An asparagine sits in the middle of this site on LrpB, an HTH-type transcriptional regulator from Clostridium, and hydrogen-bonds to both helices of the starting design, a 66-residue minibinder. Around it, the target presents a helix and neighbouring strands that mix greasy and charged side chains.

Target sequence: MFDEIDLRILDMLKINSKISLKEIGEAVHLTPQGVSNRVIRLQDSGIITQYTICTNNYLLGKNITAYITIFMKTTMHDKLTKFIKTNSIITEAHRISGDGCYLLKVNCSNMDEINLLLDNIMEYGTYRLNLSTSTIKE

Starting binder sequence: PPHMSERERLYLEMLAQRIQDLLQAMRQLIREGGGGNPELFRQVREDYLQLVRRYRRRLRQNRRRQ

Computed backbone of the complex, before any changes:
């Protein structure tokens, strides 16, 4: 479904998605049209899911990054996942191994937002809060 | 003791855990040369103090009900 050239194109786009088709083609020995055709196929197949941007959240005033592990004490999984999907400060969430565990990544401007979120989570179970004190890798 | 509901006990336990998690975060920020992220330290410290005050207030309220 995809080959080594496709993997190289994906790697280059992951580093800089505004890289020109010409630059990619020079690196992988294809014409710009050949690269374009491959990118379209990767999009159509769902290998490329979306284009987005990364932001400096500190400069946007969102300088708190936190991770919350939820240990479910109820069976209300569907209600929790609906809450997670609609909560805007939760930027990433996973059902993880363990006894009914979820892991949330949160990015926000102040601790009041985290405290409100934690108060809502108490309906479902207990939790641990870990604040990111520095970023090593994005 | 029959003076505190199970729900209130859980709330106090989770509040205490939240306080502990913030204290650990502050200790780590200090060890990592906390001057590098002073705004985060300030926000965490203020929240920690507010939660401690809330925890002590809830304990006093529960004692009055006895």
């Amino acid at each position: 479904m995809f080959d080594e050239i496709d993997l190289r194109i994906l790697d280059m786009l992951k580093i800089n998605s505004k890289i020109s088709l010409k630059e990619i083609g020079e690196a992988v020995h294809l014409t710009p049209q050949g690269v374009s055709n491959r990118v379209i196929r990767l999009q159509d197949s769902g290998i490329i899911t979306q284009y987005t941007i990364c932001t400096n959240n500190y400069l946007l005033g969102k300088n708190i990054t936190a991770y919350i592990t939820i240990f479910m004490k109820t069976t209300m999984h569907d209600k929790l996942t609906k809450f997670i999907k609609t909560n805007s400060i939760i930027t990433e969430a996973h059902r993880i191994s363990g006894d009914g565990c979820y892991l949330l990544k949160v990015n926000c401007s102040n601790m009041d937002e985290i405290n409100l979120l934690l108060d809502n989570i108490m309906e479902y179970g207990t939790y641990r809060l870990n604040l990111s004190t520095s970023t090593i890798k994005e | 003791p029959p003076h505190m509901s199970e729900r209130e006990r859980l709330y106090l336990e989770m509040l205490a855990q939240r306080i502990q998690d913030l204290l650990q975060a502050m200790r780590q920020l200090i060890r990592e040369g906390g001057g590098g992220n002073p705004e985060l330290f300030r926000q965490v410290r203020e929240d920690y103090l507010q939660l401690v005050r809330r925890y002590r207030r809830r304990l006093r309220q529960n004692r009055r009900r006895q």

All structures and changes in binding described here are computed predictions rather than experimental observations. Each trial mutates the baseline, the best design so far, and is compared with it.

## Trial 1: position 51

What happens with glutamine in place of Leu51, a residue on the binder's second helix that grazes that central target asparagine, Asn115? The design scores about level with the baseline, so leucine stays. Glutamine's contact is just as faint, and a new salt bridge from binder Arg54 to target Asp119 brings no clear gain.

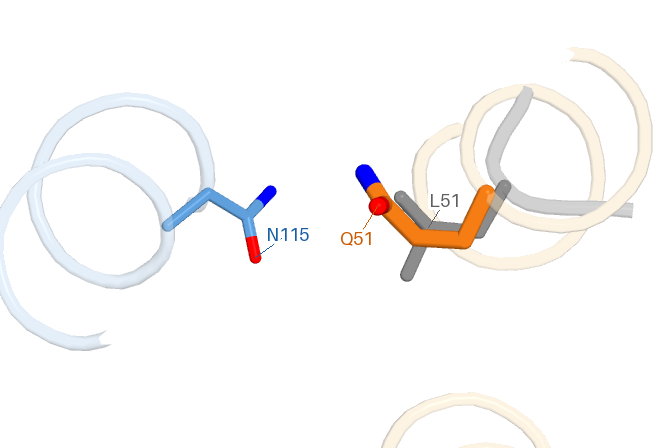
Glutamine (orange) in place of binder Leu51 (gray), with target Asn115 (blue). Each close-up shows one of several predicted models, with close polar atoms joined by dashes; a bond that most other predictions lack is treated as absent in the text.

## Trial 2: position 32

On the binder's first helix, Glu32 hydrogen-bonds to target Thr133. Does glutamine in place of Glu32 make a difference? The result is essentially a tie, and glutamate remains. Glutamine bonds to the same threonine, suggesting that this contact needs no charge.

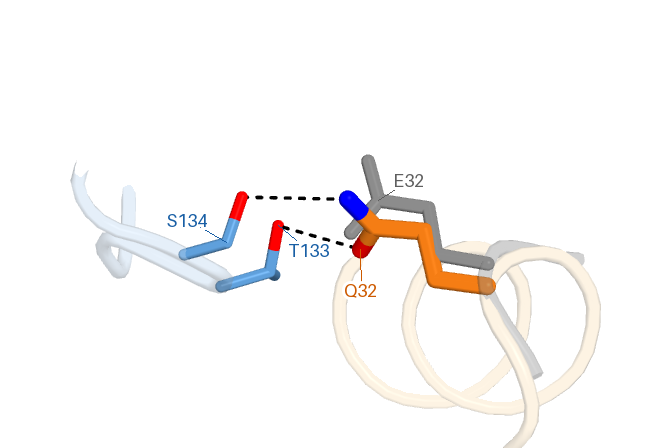
Glutamine in place of binder Glu32, with target Thr133 and Ser134.

## Trial 3: position 40

How does the binder fare with threonine in place of Leu40, a second-helix residue that brushes target Asn63, Ile64, Ser132 and Thr133? It scores below the baseline. The shorter, more polar threonine reaches only Asn63, so leucine's light contacts may add up to useful coverage.

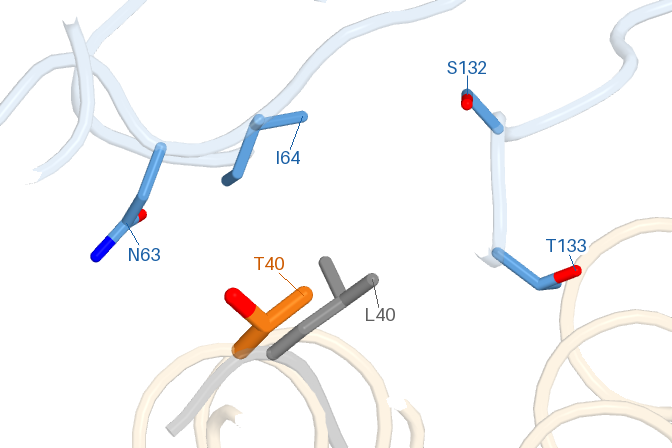
Threonine in place of binder Leu40, with target Asn63, Ile64, Ser132 and Thr133.

## Trial 4: positions 18, 22 and 51

Binder Arg18 hydrogen-bonds to target Asn115 and Tyr127, rests against Leu118 and forms a salt bridge with Asp119. Binder Leu22 skims target Met111, Leu129 and Leu131, while binder Leu51 grazes Asn115. What follows from alanine in place of Arg18, histidine in place of Leu22 and lysine in place of Leu51?

This design scores far below the baseline, and its position on the target cannot be reliably predicted. Losing the arginine's network is a plausible cause, but the trial cannot separate the mutations.

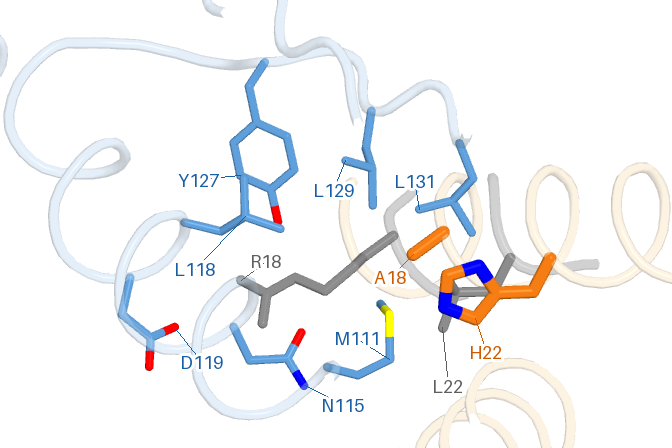
Alanine in place of binder Arg18 and histidine in place of Leu22, with target residues including Met111, Asn115, Asp119 and Tyr127.

## Trial 5: position 43

On the second helix, binder Gln43 hydrogen-bonds to target Asn63. What does methionine in place of Gln43 do? It scores on a par with the baseline and is not kept. Methionine leans on target Ile64 instead, apparently trading a polar contact for a greasy one of similar worth.

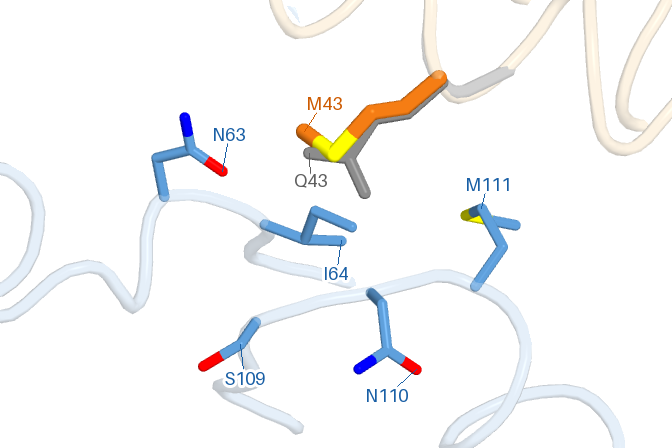
Methionine in place of binder Gln43, with target residues including Asn63 and Ile64.

## Trial 6: position 10

What about phenylalanine in place of Leu10, which lies early in the binder's first helix and just reaches target Met122 and Thr126? The design scores above the baseline and replaces it. The ring settles against both residues, and binder Met14 gains a backbone hydrogen bond with target Tyr127. The larger side chain probably seats this end of the helix more snugly.

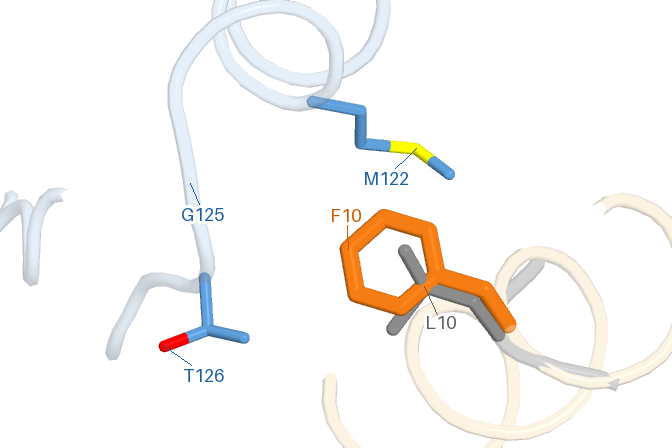
Phenylalanine in place of binder Leu10, with target Met122, Gly125 and Thr126.

## Trial 7: position 25

Binder Ala25 lies against Leu131 on a target strand. How does asparagine in place of Ala25 compare? It scores far below the baseline. Asparagine keeps the contact and adds a hydrogen bond to Leu131's backbone, but binder Met14, Gln28 and Gln43 lose theirs to target Tyr127, Thr133 and Asn63, respectively. Such scattered losses suggest that extra bulk in a tight spot shifts the whole binder.

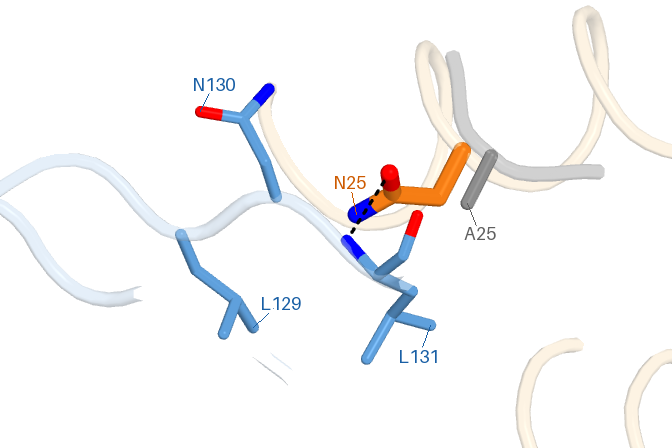
Asparagine in place of binder Ala25, with target Leu129, Asn130 and Leu131.

## Trial 8: position 14

Besides its backbone bond, binder Met14 stretches across target Met122, Thr126 and Tyr127. What is the effect of serine in place of Met14? The mutant scores below the baseline. Only the Met122 contact survives, probably because serine is too short to cover this patch.

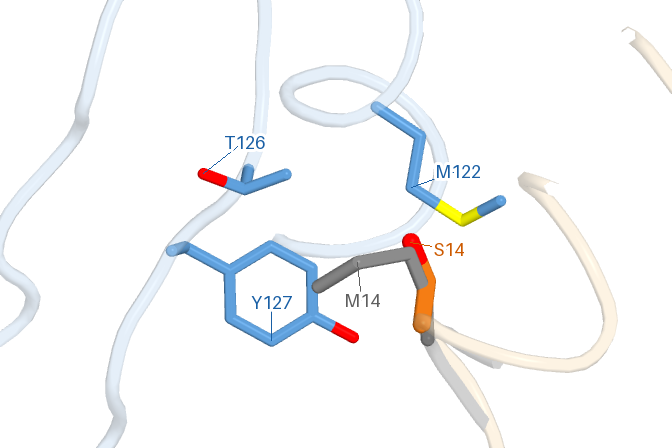
Serine in place of binder Met14, with target Met122, Thr126 and Tyr127.

## Trial 9: position 18

Where does methionine in place of Arg18 leave the binder, given the arginine's links to target Asn115, Leu118, Asp119 and Tyr127? It scores far below the baseline. Methionine still meets Leu118, but the salt bridge and hydrogen bonds vanish, as does binder Met14's backbone bond. A long greasy chain apparently cannot stand in for arginine's charged, hydrogen-donating tip.

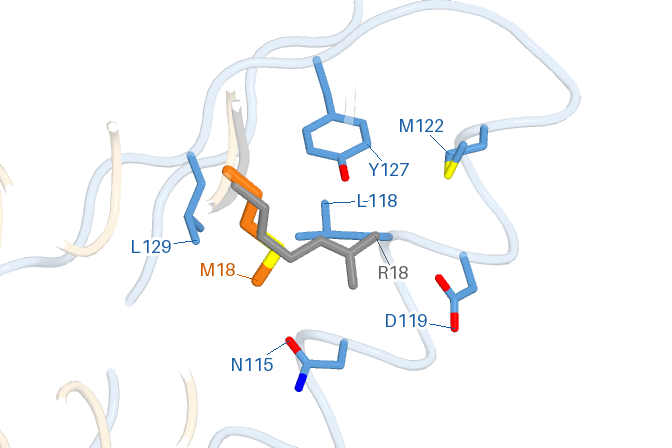
Methionine in place of binder Arg18, with target residues including Asn115, Leu118, Asp119 and Tyr127.

## Trial 10: position 22

Binder Leu22 makes only glancing contact with target Met111, Leu129 and Leu131. What comes of arginine in place of Leu22? The design scores far below the baseline. Arginine reaches Met111 and hydrogen-bonds to target Asn115, and binder Gln43 bonds to the backbone of target Ser109. However, binder Phe10 and Met14 lose their packing with target Thr126, and binder Tyr11 with target Met122. Accommodating a long, charged residue in this greasy patch may tilt the first helix.

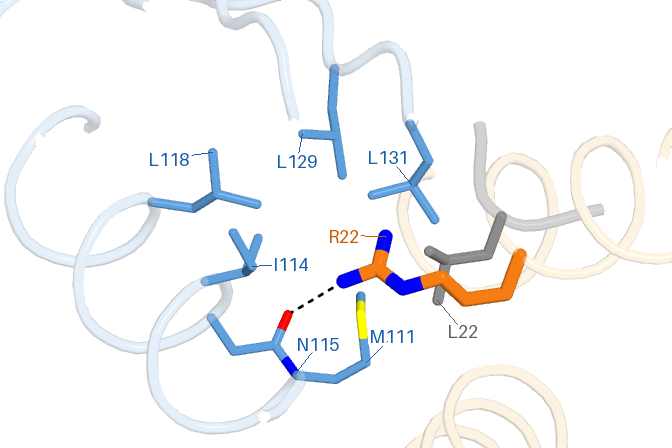
Arginine in place of binder Leu22, with target residues including Met111, Asn115, Leu129 and Leu131.

## Trial 11: positions 22, 43 and 47

Binder Leu22 skims that same patch, and binder Gln43 bonds to target Asn63. Binder Asp47 touches target Met111 and hydrogen-bonds to Asn115, close to the like charge of Asp112. What happens with methionine in place of Leu22, methionine in place of Gln43 and serine in place of Asp47?

The combination scores above the baseline, and all three are carried forward. Binder Met22 fits against target Met111 and Leu129, and binder Met43 against target Ile64, while Ser47 keeps the aspartate's contacts without its charge. Binder Arg18 gains a hydrogen bond to Asn115's backbone, and binder Arg54 a salt bridge to target Asp119. Fuller packing and less repulsion may both help, but no single mutation can be credited; Met43 alone makes little difference in trial 5.

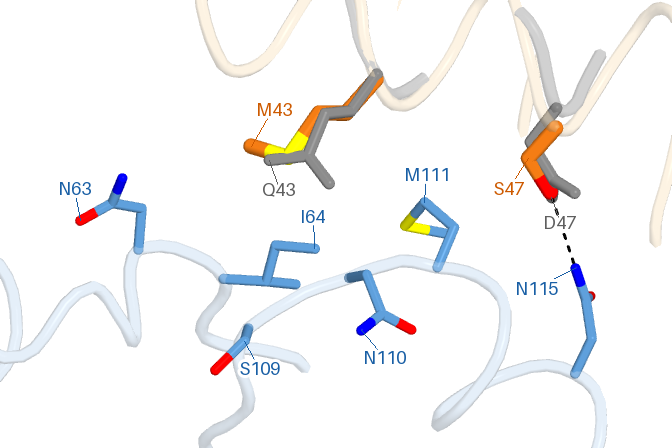
Methionine in place of binder Gln43 and serine in place of Asp47, with target residues including Ile64, Met111 and Asn115.

## Trial 12: position 32

Binder Glu32 still hydrogen-bonds to target Thr133. How does glutamine in place of Glu32 do on this baseline? It scores about the same and is not adopted. The amide bonds to target Ser134 as well as Thr133, but a bond to this loop may offer little over one to water.

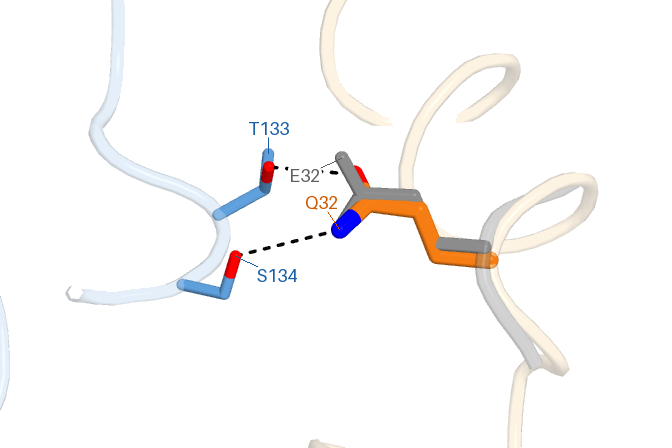
Glutamine in place of binder Glu32, beside target Thr133 and Ser134.

## Trial 13: position 10

Does the binder respond to histidine in place of Phe10, whose ring rests on target Met122 and Thr126? The design scores roughly even with the baseline, so phenylalanine stays. Histidine hydrogen-bonds to the backbone of target Met122 and Gly125, while binder Arg18 loses its bond to Asn115's backbone. The new polar contacts seem to offset what is lost.

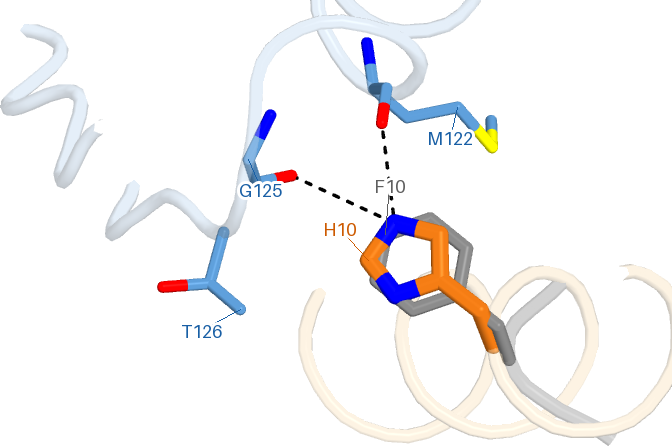
Histidine in place of binder Phe10, with target Met122, Gly125 and Thr126.

## Trial 14: positions 7, 24 and 32

In the binder, Arg7 has no lasting target contact, Gln24 brushes target Arg128, and Glu32 bonds to target Thr133. What results from alanine in place of Arg7, lysine in place of Gln24 and phenylalanine in place of Glu32?

Together they score below the baseline. None of the new side chains engages the target consistently, and binder Gln28 loses both its hydrogen bond and its packing with Thr133. A looser hold on that threonine is a likely cause, though the mutations' separate effects are unknown.

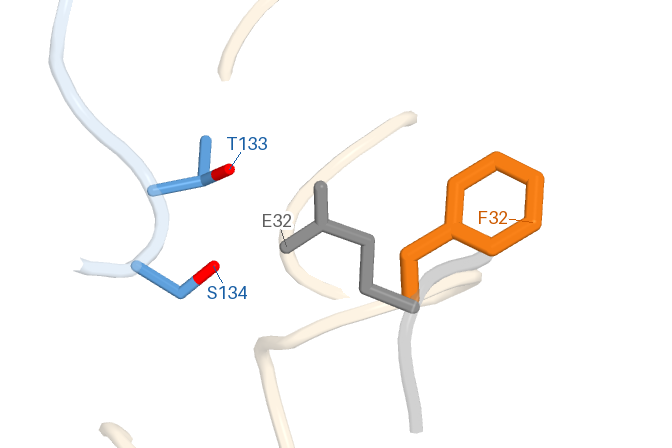
Phenylalanine in place of binder Glu32, with target Thr133 and Ser134.

## Trial 15: position 24

What changes with alanine in place of Gln24, the binder residue that brushes target Arg128? The design scores close to the baseline, which stands. Alanine makes no persistent contact, suggesting that glutamine's light touch contributes little.

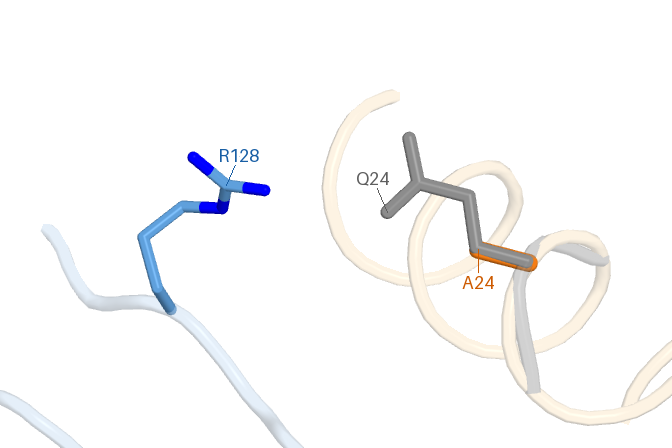
Alanine in place of binder Gln24, with target Arg128.

## Trial 16: position 51

Binder Leu51 still only grazes target Asn115. How does glutamine in place of Leu51 fare now? It scores above the baseline and is kept. Glutamine nestles against Asn115, although binder Arg18 gives up a hydrogen bond to that residue. Since the same mutation ties in trial 1, its value seems to depend on its surroundings, perhaps on binder Ser47 one helical turn away.

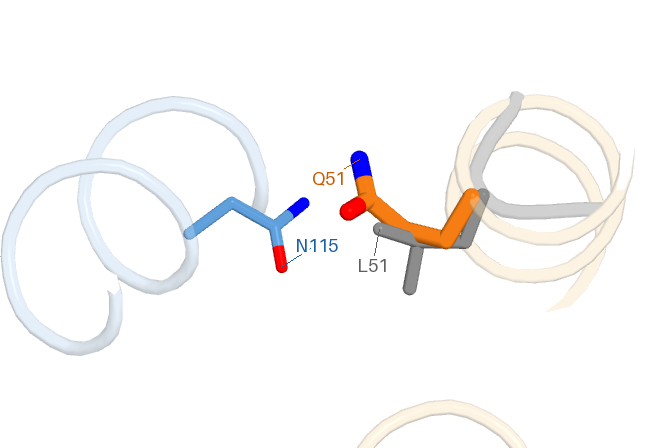
Glutamine in place of binder Leu51, beside target Asn115.

## What the target wants

The best design comes from trial 16. It carries Phe10, Met22, Met43, Ser47 and Gln51, scores far above the start and has a confidently predicted interface.

Final binder sequence: PPHMSERERFYLEMLAQRIQDMLQAMRQLIREGGGGNPELFRMVRESYLQQVRRYRRRLRQNRRRQ

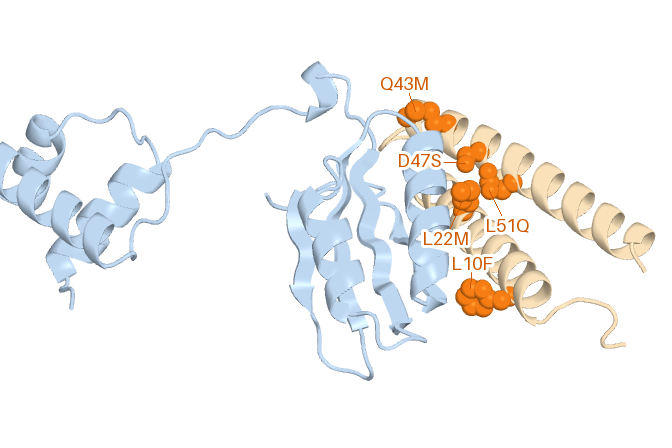
The final complex, with the target pale blue, the binder pale orange and side chains that differ from the start as orange spheres.

On the binder's first helix, the predictions favor arginine at 18, facing target Asp119 and Tyr127, and a small alanine at 25 against target Leu131. They also favor a ring at 10 and methionine at 14 near target Met122, and a hydrogen-bonding glutamate or glutamine at 32, joining binder Gln28 at target Thr133. Binder Asp21 keeps its salt bridge to target Arg128, though no trial tests it.

On the second helix, they favor leucine at 40. Methionines at 22 and 43 with an uncharged serine at 47 are favored as a set, and in their company so is glutamine at 51, beside target Asn115.

The changes to avoid are removing the charged tip at 18, shortening 14 or 40, and putting asparagine at 25 or arginine at 22, where a new local hydrogen bond comes with predicted losses elsewhere along the interface.